# Reading mutations in a minibinder against UbiE

The target is the ubiquinone/menaquinone biosynthesis C-methylase UbiE from Nostocales.

Target sequence: MSYASSDHWNQFFTKLKNTSTDLDWGNQWTKVHLPFLNAAKVKTVLDLGCGTGNDVLRLVQQGFTVTGLDFSDEAVRQGREKSEKLGLDAQFVVADMAKPLPFNKATFDAVMSNVAIHMFSDRITRELFKEIRRIIRPNGLFVFHVNSTEDVLVRAERHPPMREIEPNYFLERHGQTMHFFSQEYLLDLLSDWKNVELKHYEILHEQTGKLFKRVWWGKAIQPD

Starting binder: MATYRVRLTFDPGSADERVADVLVVMPELSDDEEDDEENEAIFMNLAAEAHLKFKDLVARGEI

Here is the predicted structure of the unmutated complex.
Amino acid sequence: MSYASSDHWNQFFTKLKNTSTDLDWGNQWTKVHLPFLNAAKVKTVLDLGCGTGNDVLRLVQQGFTVTGLDFSDEAVRQGREKSEKLGLDAQFVVADMAKPLPFNKATFDAVMSNVAIHMFSDRITRELFKEIRRIIRPNGLFVFHVNSTEDVLVRAERHPPMREIEPNYFLERHGQTMHFFSQEYLLDLLSDWKNVELKHYEILHEQTGKLFKRVWWGKAIQPD
Amino acid sequence: MATYRVRLTFDPGSADERVADVLVVMPELSDDEEDDEENEAIFMNLAAEAHLKFKDLVARGEI
């Protein structure tokens, strides 16, 4: 079992702080998700893999009760600092998603995860999806983004070498692991969920045709 | 400034599959691999903006 350590992510977030760079360049996924949250009468939200908490704080400002979870204690520290400076009541937890999540069953009305749950082997991914299902209330909402298997070549060109450890699960040159998701795999992971919706995004440079990214967006409802 | 095409495929492989393209204008992306995590955040914002534009068009009956 191999995936990026907290040291890797701590170094990344420390670099962001030292350069005064914040990776929230008008992040609009909160706007995309708000109608779903309101329609499901969501009050409590977990942001799984929250980084420095930009989505957490944005949702708190919208009146939700939000917990952010991240493996990086430096990211959580920055999120807490931002929350305090803004006078917002956000909760942050340092935890490893490769292990059982530190929440009771049915704690959250919704779980959100933006490109933060695709670093694990098949076994760990399946355990994580079971844990996500456990902590969401009946009829609660799961929304997420993960890497598409159709993005493997794009990623491999930018991060050589990539070594496939098991199907669609790769080790990258700096010790980062990445899991790429097919539609079939996602439907299997979500087989116990209801109202499953999947959207595939492909991003190209209009003039050159250069492909930059292929990613899945998913939405599902926890059954009774 | 560059133009990026975001292609959104709804319910791939189903009888209800739909494909939509949205154009988004923004500064040219870096090719430096050191900026890949920064580019990831930018790509996710492109996808969200395309999602919002598409939903607005559907809601108005334009597609």

All structures and binding outcomes here are computed predictions, and none comes from an experiment.

## The binder's helix and nearby loops

How does predicted affinity change when the starting binder, our first parent, takes the mutations D11W and A47V?

Result: Predicted affinity holds steady, so the parent stays. In a loop, W11 rests against target V196 and E197, but the backbone hydrogen bond from D11 to target L198 is gone. In the helix, V47 keeps alanine's contact with target Y201 and also reaches W29. The gains and losses may cancel.

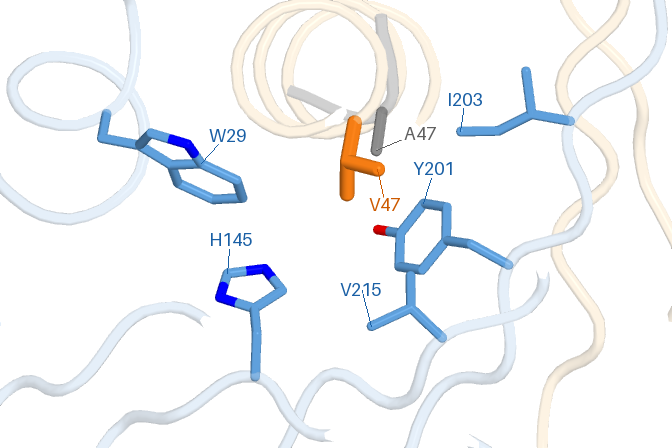
A47V near target W29, Y201 and I203, with the old side chain gray, the new one orange and target residues blue. Here and below, any dashes link polar atoms that lie close in one sampled model; only those that persist from model to model count as bonds in the text.

Is the helix mutant A41F with H51I predicted to be better, worse or tied?

Result: A predicted tie, and neither mutation is kept. F41 stays on target W25 and exchanges target L23 for F12. I51 still packs against target W29, V32 and Y201, but lacks histidine's hydrogen bond to Y201 and its contact with K199. Added nonpolar surface may make up for the missing bond.

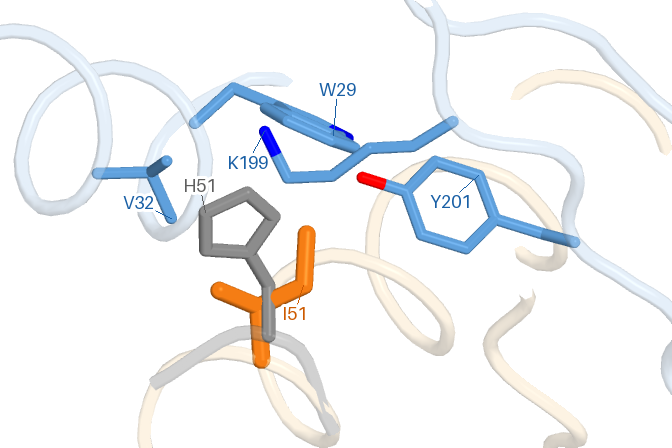
H51I among target W29, V32, K199 and Y201.

Are E33D and A47S together expected to improve, impair or maintain binding?

Result: They likely maintain predicted binding, and the parent stands. Loop residue E33 only grazes the target, whereas D33 forms a salt bridge with target R173. S47 remains against target Y201 and hydrogen-bonds to W29. Polar groups must shed water to pair up, which may offset the benefit.

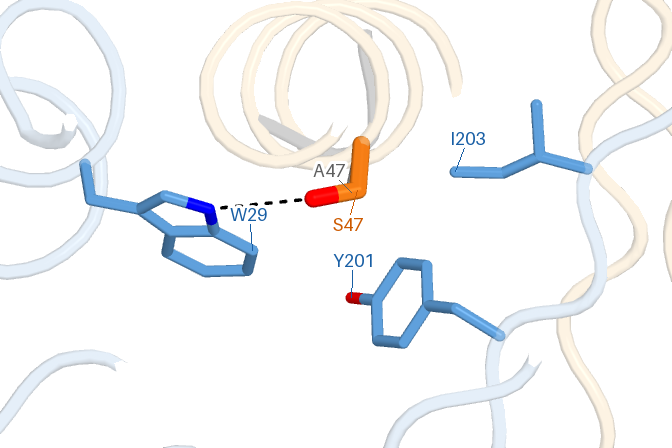
A47S beside target W29, Y201 and I203.

What does N45A alone do to predicted affinity?

Result: Predicted affinity stays level, and the parent is unchanged. This helix position gives up a hydrogen bond to the backbone of target Q28 and lays a methyl group against target W25, apparently an even exchange.

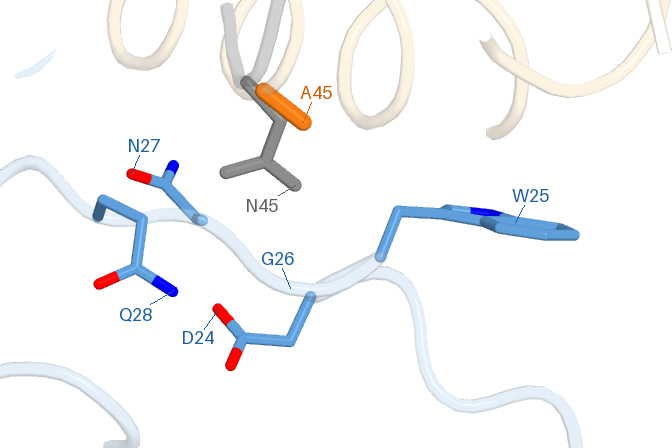
N45A alongside target W25, G26 and Q28.

Better, worse or tie: where does S30F with E37H fall?

Result: The prediction is a tie, so both are set aside. Loop residue S30 only brushes target R158, and F30 finds no lasting partner. In the helix, H37 lies against target F12 as glutamate does, and adds a backbone hydrogen bond to target W25 without evident benefit.

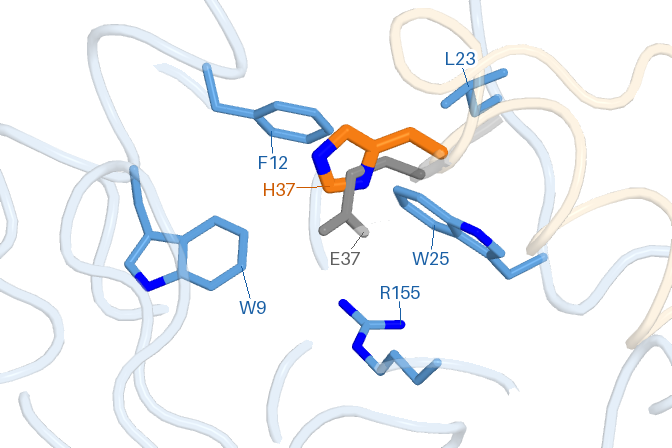
E37H near target W9, F12 and W25.

## Around target Y201 and I203

Should F43L improve, impair or maintain predicted binding?

Result: It likely improves predicted binding, and this mutant becomes the parent. From the helix, F43 packs against target F212 and K213. L43 keeps both and adds I203, while neighboring binder M44 gains contact with target K213. The smaller, branched leucine seems to fit this largely nonpolar patch better than a flat ring.

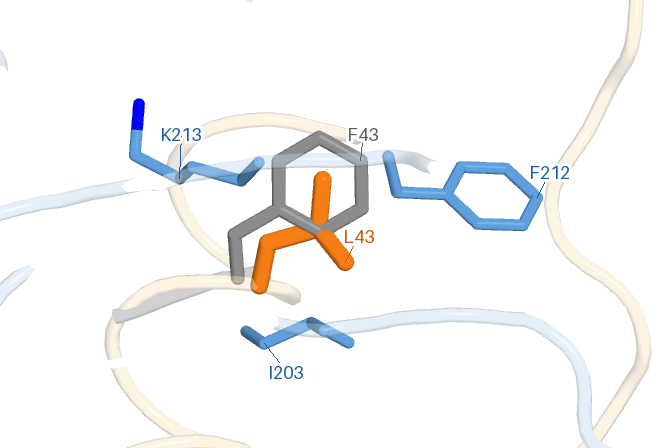
F43L against target I203, F212 and K213.

How does predicted affinity respond to Y4R with A47L?

Result: Predicted affinity falls sharply, and the mutant is dropped. On the first strand, R4 retains tyrosine's contacts with target I203 and F212 but loses H205. L47 reaches beyond target Y201 to W29, I203 and V215. Meanwhile, binder F10 leaves target K199, and binder D11 loses its backbone pairing with target L198. Leucine may wedge the partners apart, or arginine may sit poorly on nonpolar residues; this mutant cannot separate the two.

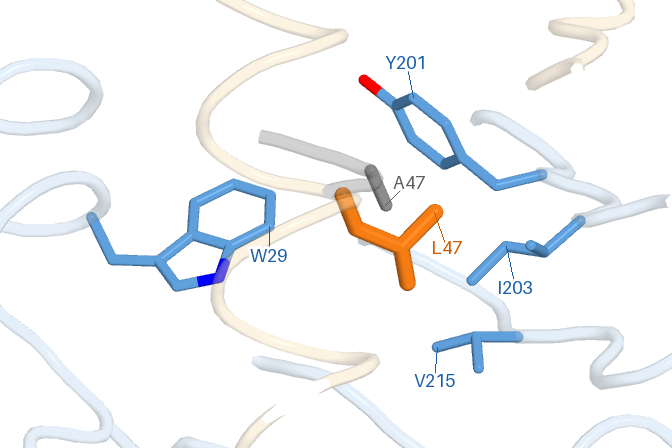
A47L among target W29, Y201, I203 and V215.

Would you tag N45R with A47S as better, worse or tied?

Result: Worse in the prediction, so the parent remains. R45 loses asparagine's hydrogen bond to target Q28 and merely skims D24. S47 has only glancing contact with target W29, Y201 and I203, where alanine packs against Y201. Because A47S is tolerated alongside E33D, arginine or the combination is the likelier cause.

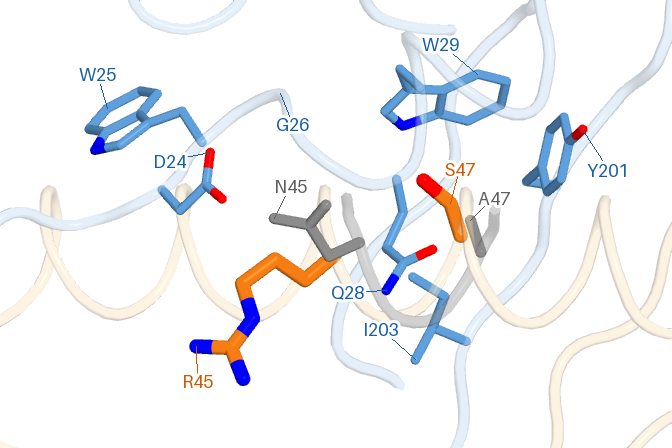
N45R and A47S with target D24, Q28, W29 and Y201.

Do the first-strand mutations L8V and F10M improve, impair or maintain modelled binding?

Result: They likely improve modelled binding, and both join F43L in the parent. V8 keeps leucine's contact with target Y201 and adds K199, while M10 replaces phenylalanine against K199. Binder V6 also gains contact with target Y201. Valine favors strand geometry and methionine can bend along a lysine's hydrocarbon stem, so either could contribute.

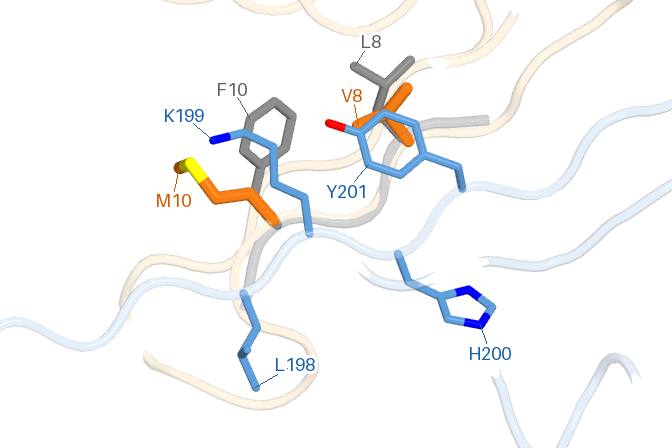
L8V and F10M along target L198, K199, H200 and Y201.

## The ends of the helix and the surrounding surface

What happens to predicted affinity with F54Y?

Result: Predicted affinity falls, so F54 stays. This helix phenylalanine leans on target K199, whereas tyrosine makes no stable contact with the target. Packing is also lost elsewhere, including between binder V6 and target Y201. The added hydroxyl may be hard to accommodate, shifting both the ring and the binder's strand.

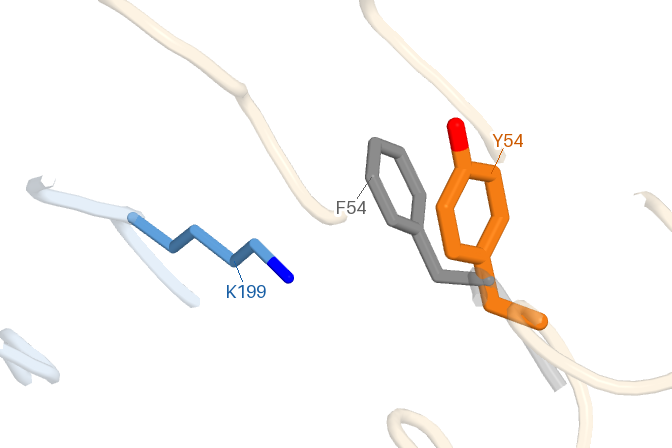
F54Y near target K199.

Does L52V come out better, worse or tied?

Result: It is computed to tie, and the parent keeps L52. Leucine extends from the helix to target K31 and V32, while the shorter valine hardly reaches V32. That packing appears to contribute little.

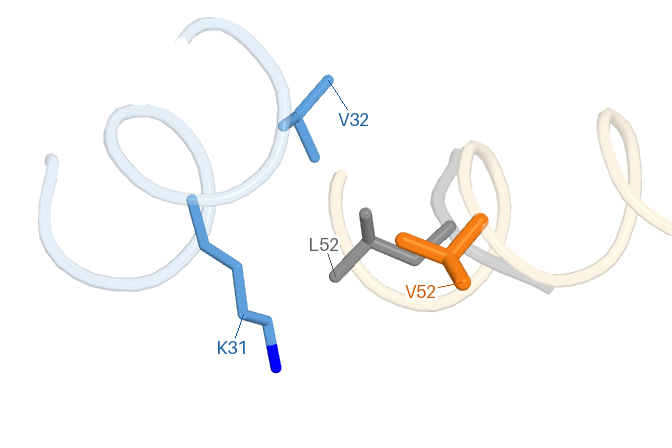
L52V beside target K31 and V32.

Is M10R with E38L likely to strengthen, weaken or preserve predicted binding?

Result: It likely preserves predicted binding, and neither mutation carries forward. R10 keeps methionine's contact with target K199 and adds E197, suggesting that a long charged side chain can also serve here. In the helix, L38 moves from target L23 to F12, while binder E37 loses its own contact with F12.

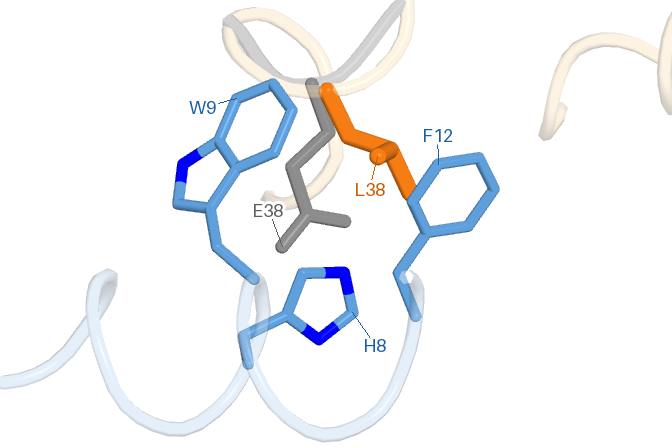
E38L near target H8, W9 and F12, with the old binder overlaid on the new pose.

Which way, if any, do L29V and N45Y move predicted affinity?

Result: Predicted affinity is about the same, leaving the parent in place. In the loop, V29 holds on to target F212 and adds W9. Y45 touches target Q28, as N45 does in this parent, and extends to F13 and L16. Losses elsewhere, including binder Y4 against target I203, may balance the wider reach.

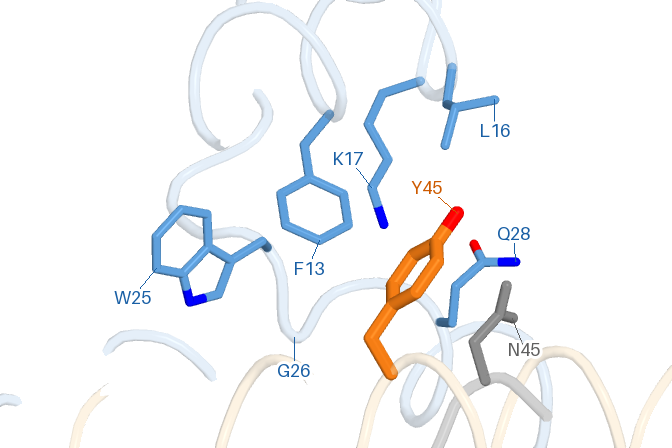
N45Y with target F13, L16, W25 and Q28.

## Along the helix near target W25 and W29

Which tag fits N45A with L46V: better, worse or tie?

Result: Better by prediction, and this mutant is the new parent. A45 packs against target W25 instead of Q28, and binder P27 also meets W25. V46 keeps leucine's contact with target I203. Since N45A alone ties in an earlier parent, the gain may depend on L46V, on the pair or on the intervening mutations. Smaller side chains may let the helix settle more comfortably.

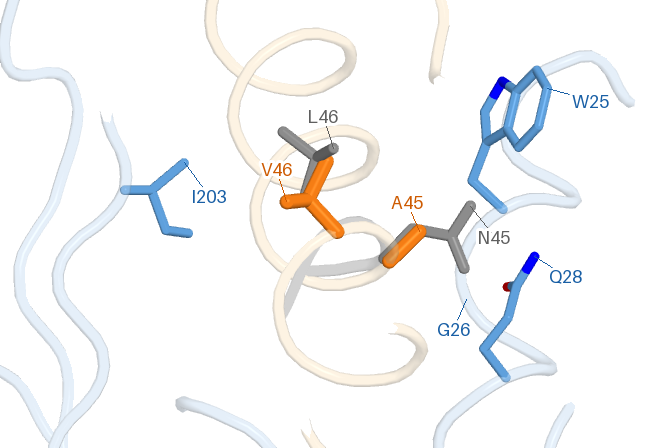
N45A and L46V near target W25, Q28 and I203.

Would A47S with L57K improve, impair or maintain computed binding?

Result: The pair likely maintains computed binding and is not adopted. S47 keeps the contact with target Y201 and hydrogen-bonds to W29, but binder M44 loses its packing against that tryptophan. Helix position 57 has no consistent target partner as either leucine or lysine.

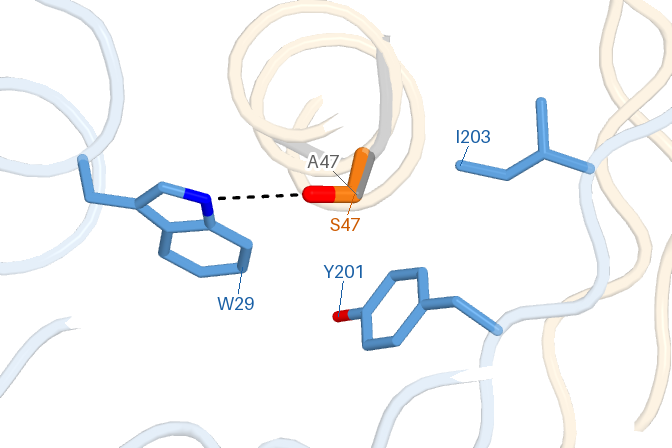
A47S next to target W29, Y201 and I203.

What change in predicted affinity follows from E38K?

Result: Predicted affinity holds steady, and E38 stays. Glutamate and lysine both lie against target L23, so this contact probably relies on their hydrocarbon stems rather than their charge.

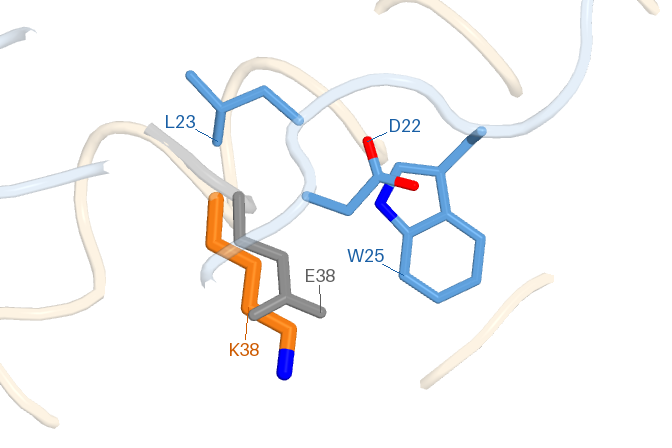
E38K beside target D22, L23 and W25.

## The whole interface

The best design combines L8V, F10M, F43L, N45A and L46V. It is predicted to bind far better than the starting binder, and its interface is modelled with confidence.

Final binder: MATYRVRVTMDPGSADERVADVLVVMPELSDDEEDDEENEAILMAVAAEAHLKFKDLVARGEI

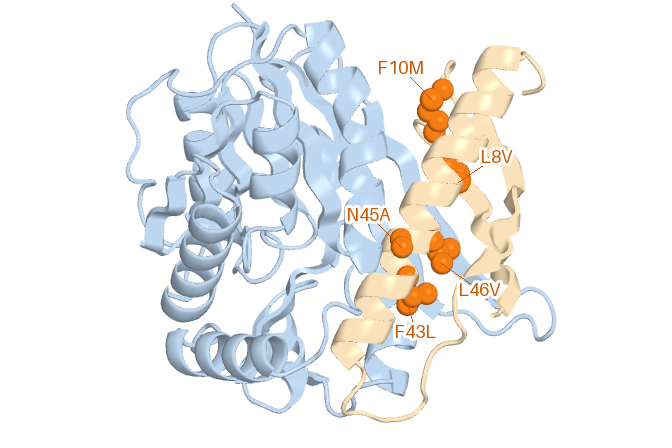
The final complex, with the target pale blue, the binder pale orange and side chains that differ from the start as orange spheres.

The predictions favor a binder that pairs a strand with the target and lays a helix alongside it. Binder T3, R5, R7, T9 and D11 make backbone hydrogen bonds to target E206, L204, E202, H200 and L198, respectively. Between them, binder Y4, V6, V8 and M10 cover target F212, I203, Y201 and K199. Valine at 8 and methionine at 10 are favored as a pair, though position 10 also appears to accept arginine.

On the helix, the predictions favor modestly sized nonpolar side chains: leucine at 43 against target I203, F212 and K213, and alanine at 45 together with valine at 46 against target W25 and I203. Binder M44, A48 and H51 gather around target W29. Position 47 suits a small residue, and position 54 prefers phenylalanine against target K199. Positions 30, 33, 37, 38, 52 and 57 tolerate the substitutions tried.

The predictions argue against tyrosine at 54, arginine at 45 combined with serine at 47, and above all arginine at 4 combined with leucine at 47. Each of those mutants loses contacts along the binder's first strand, so a new side chain is best judged by what happens to that strand as well as by what it touches.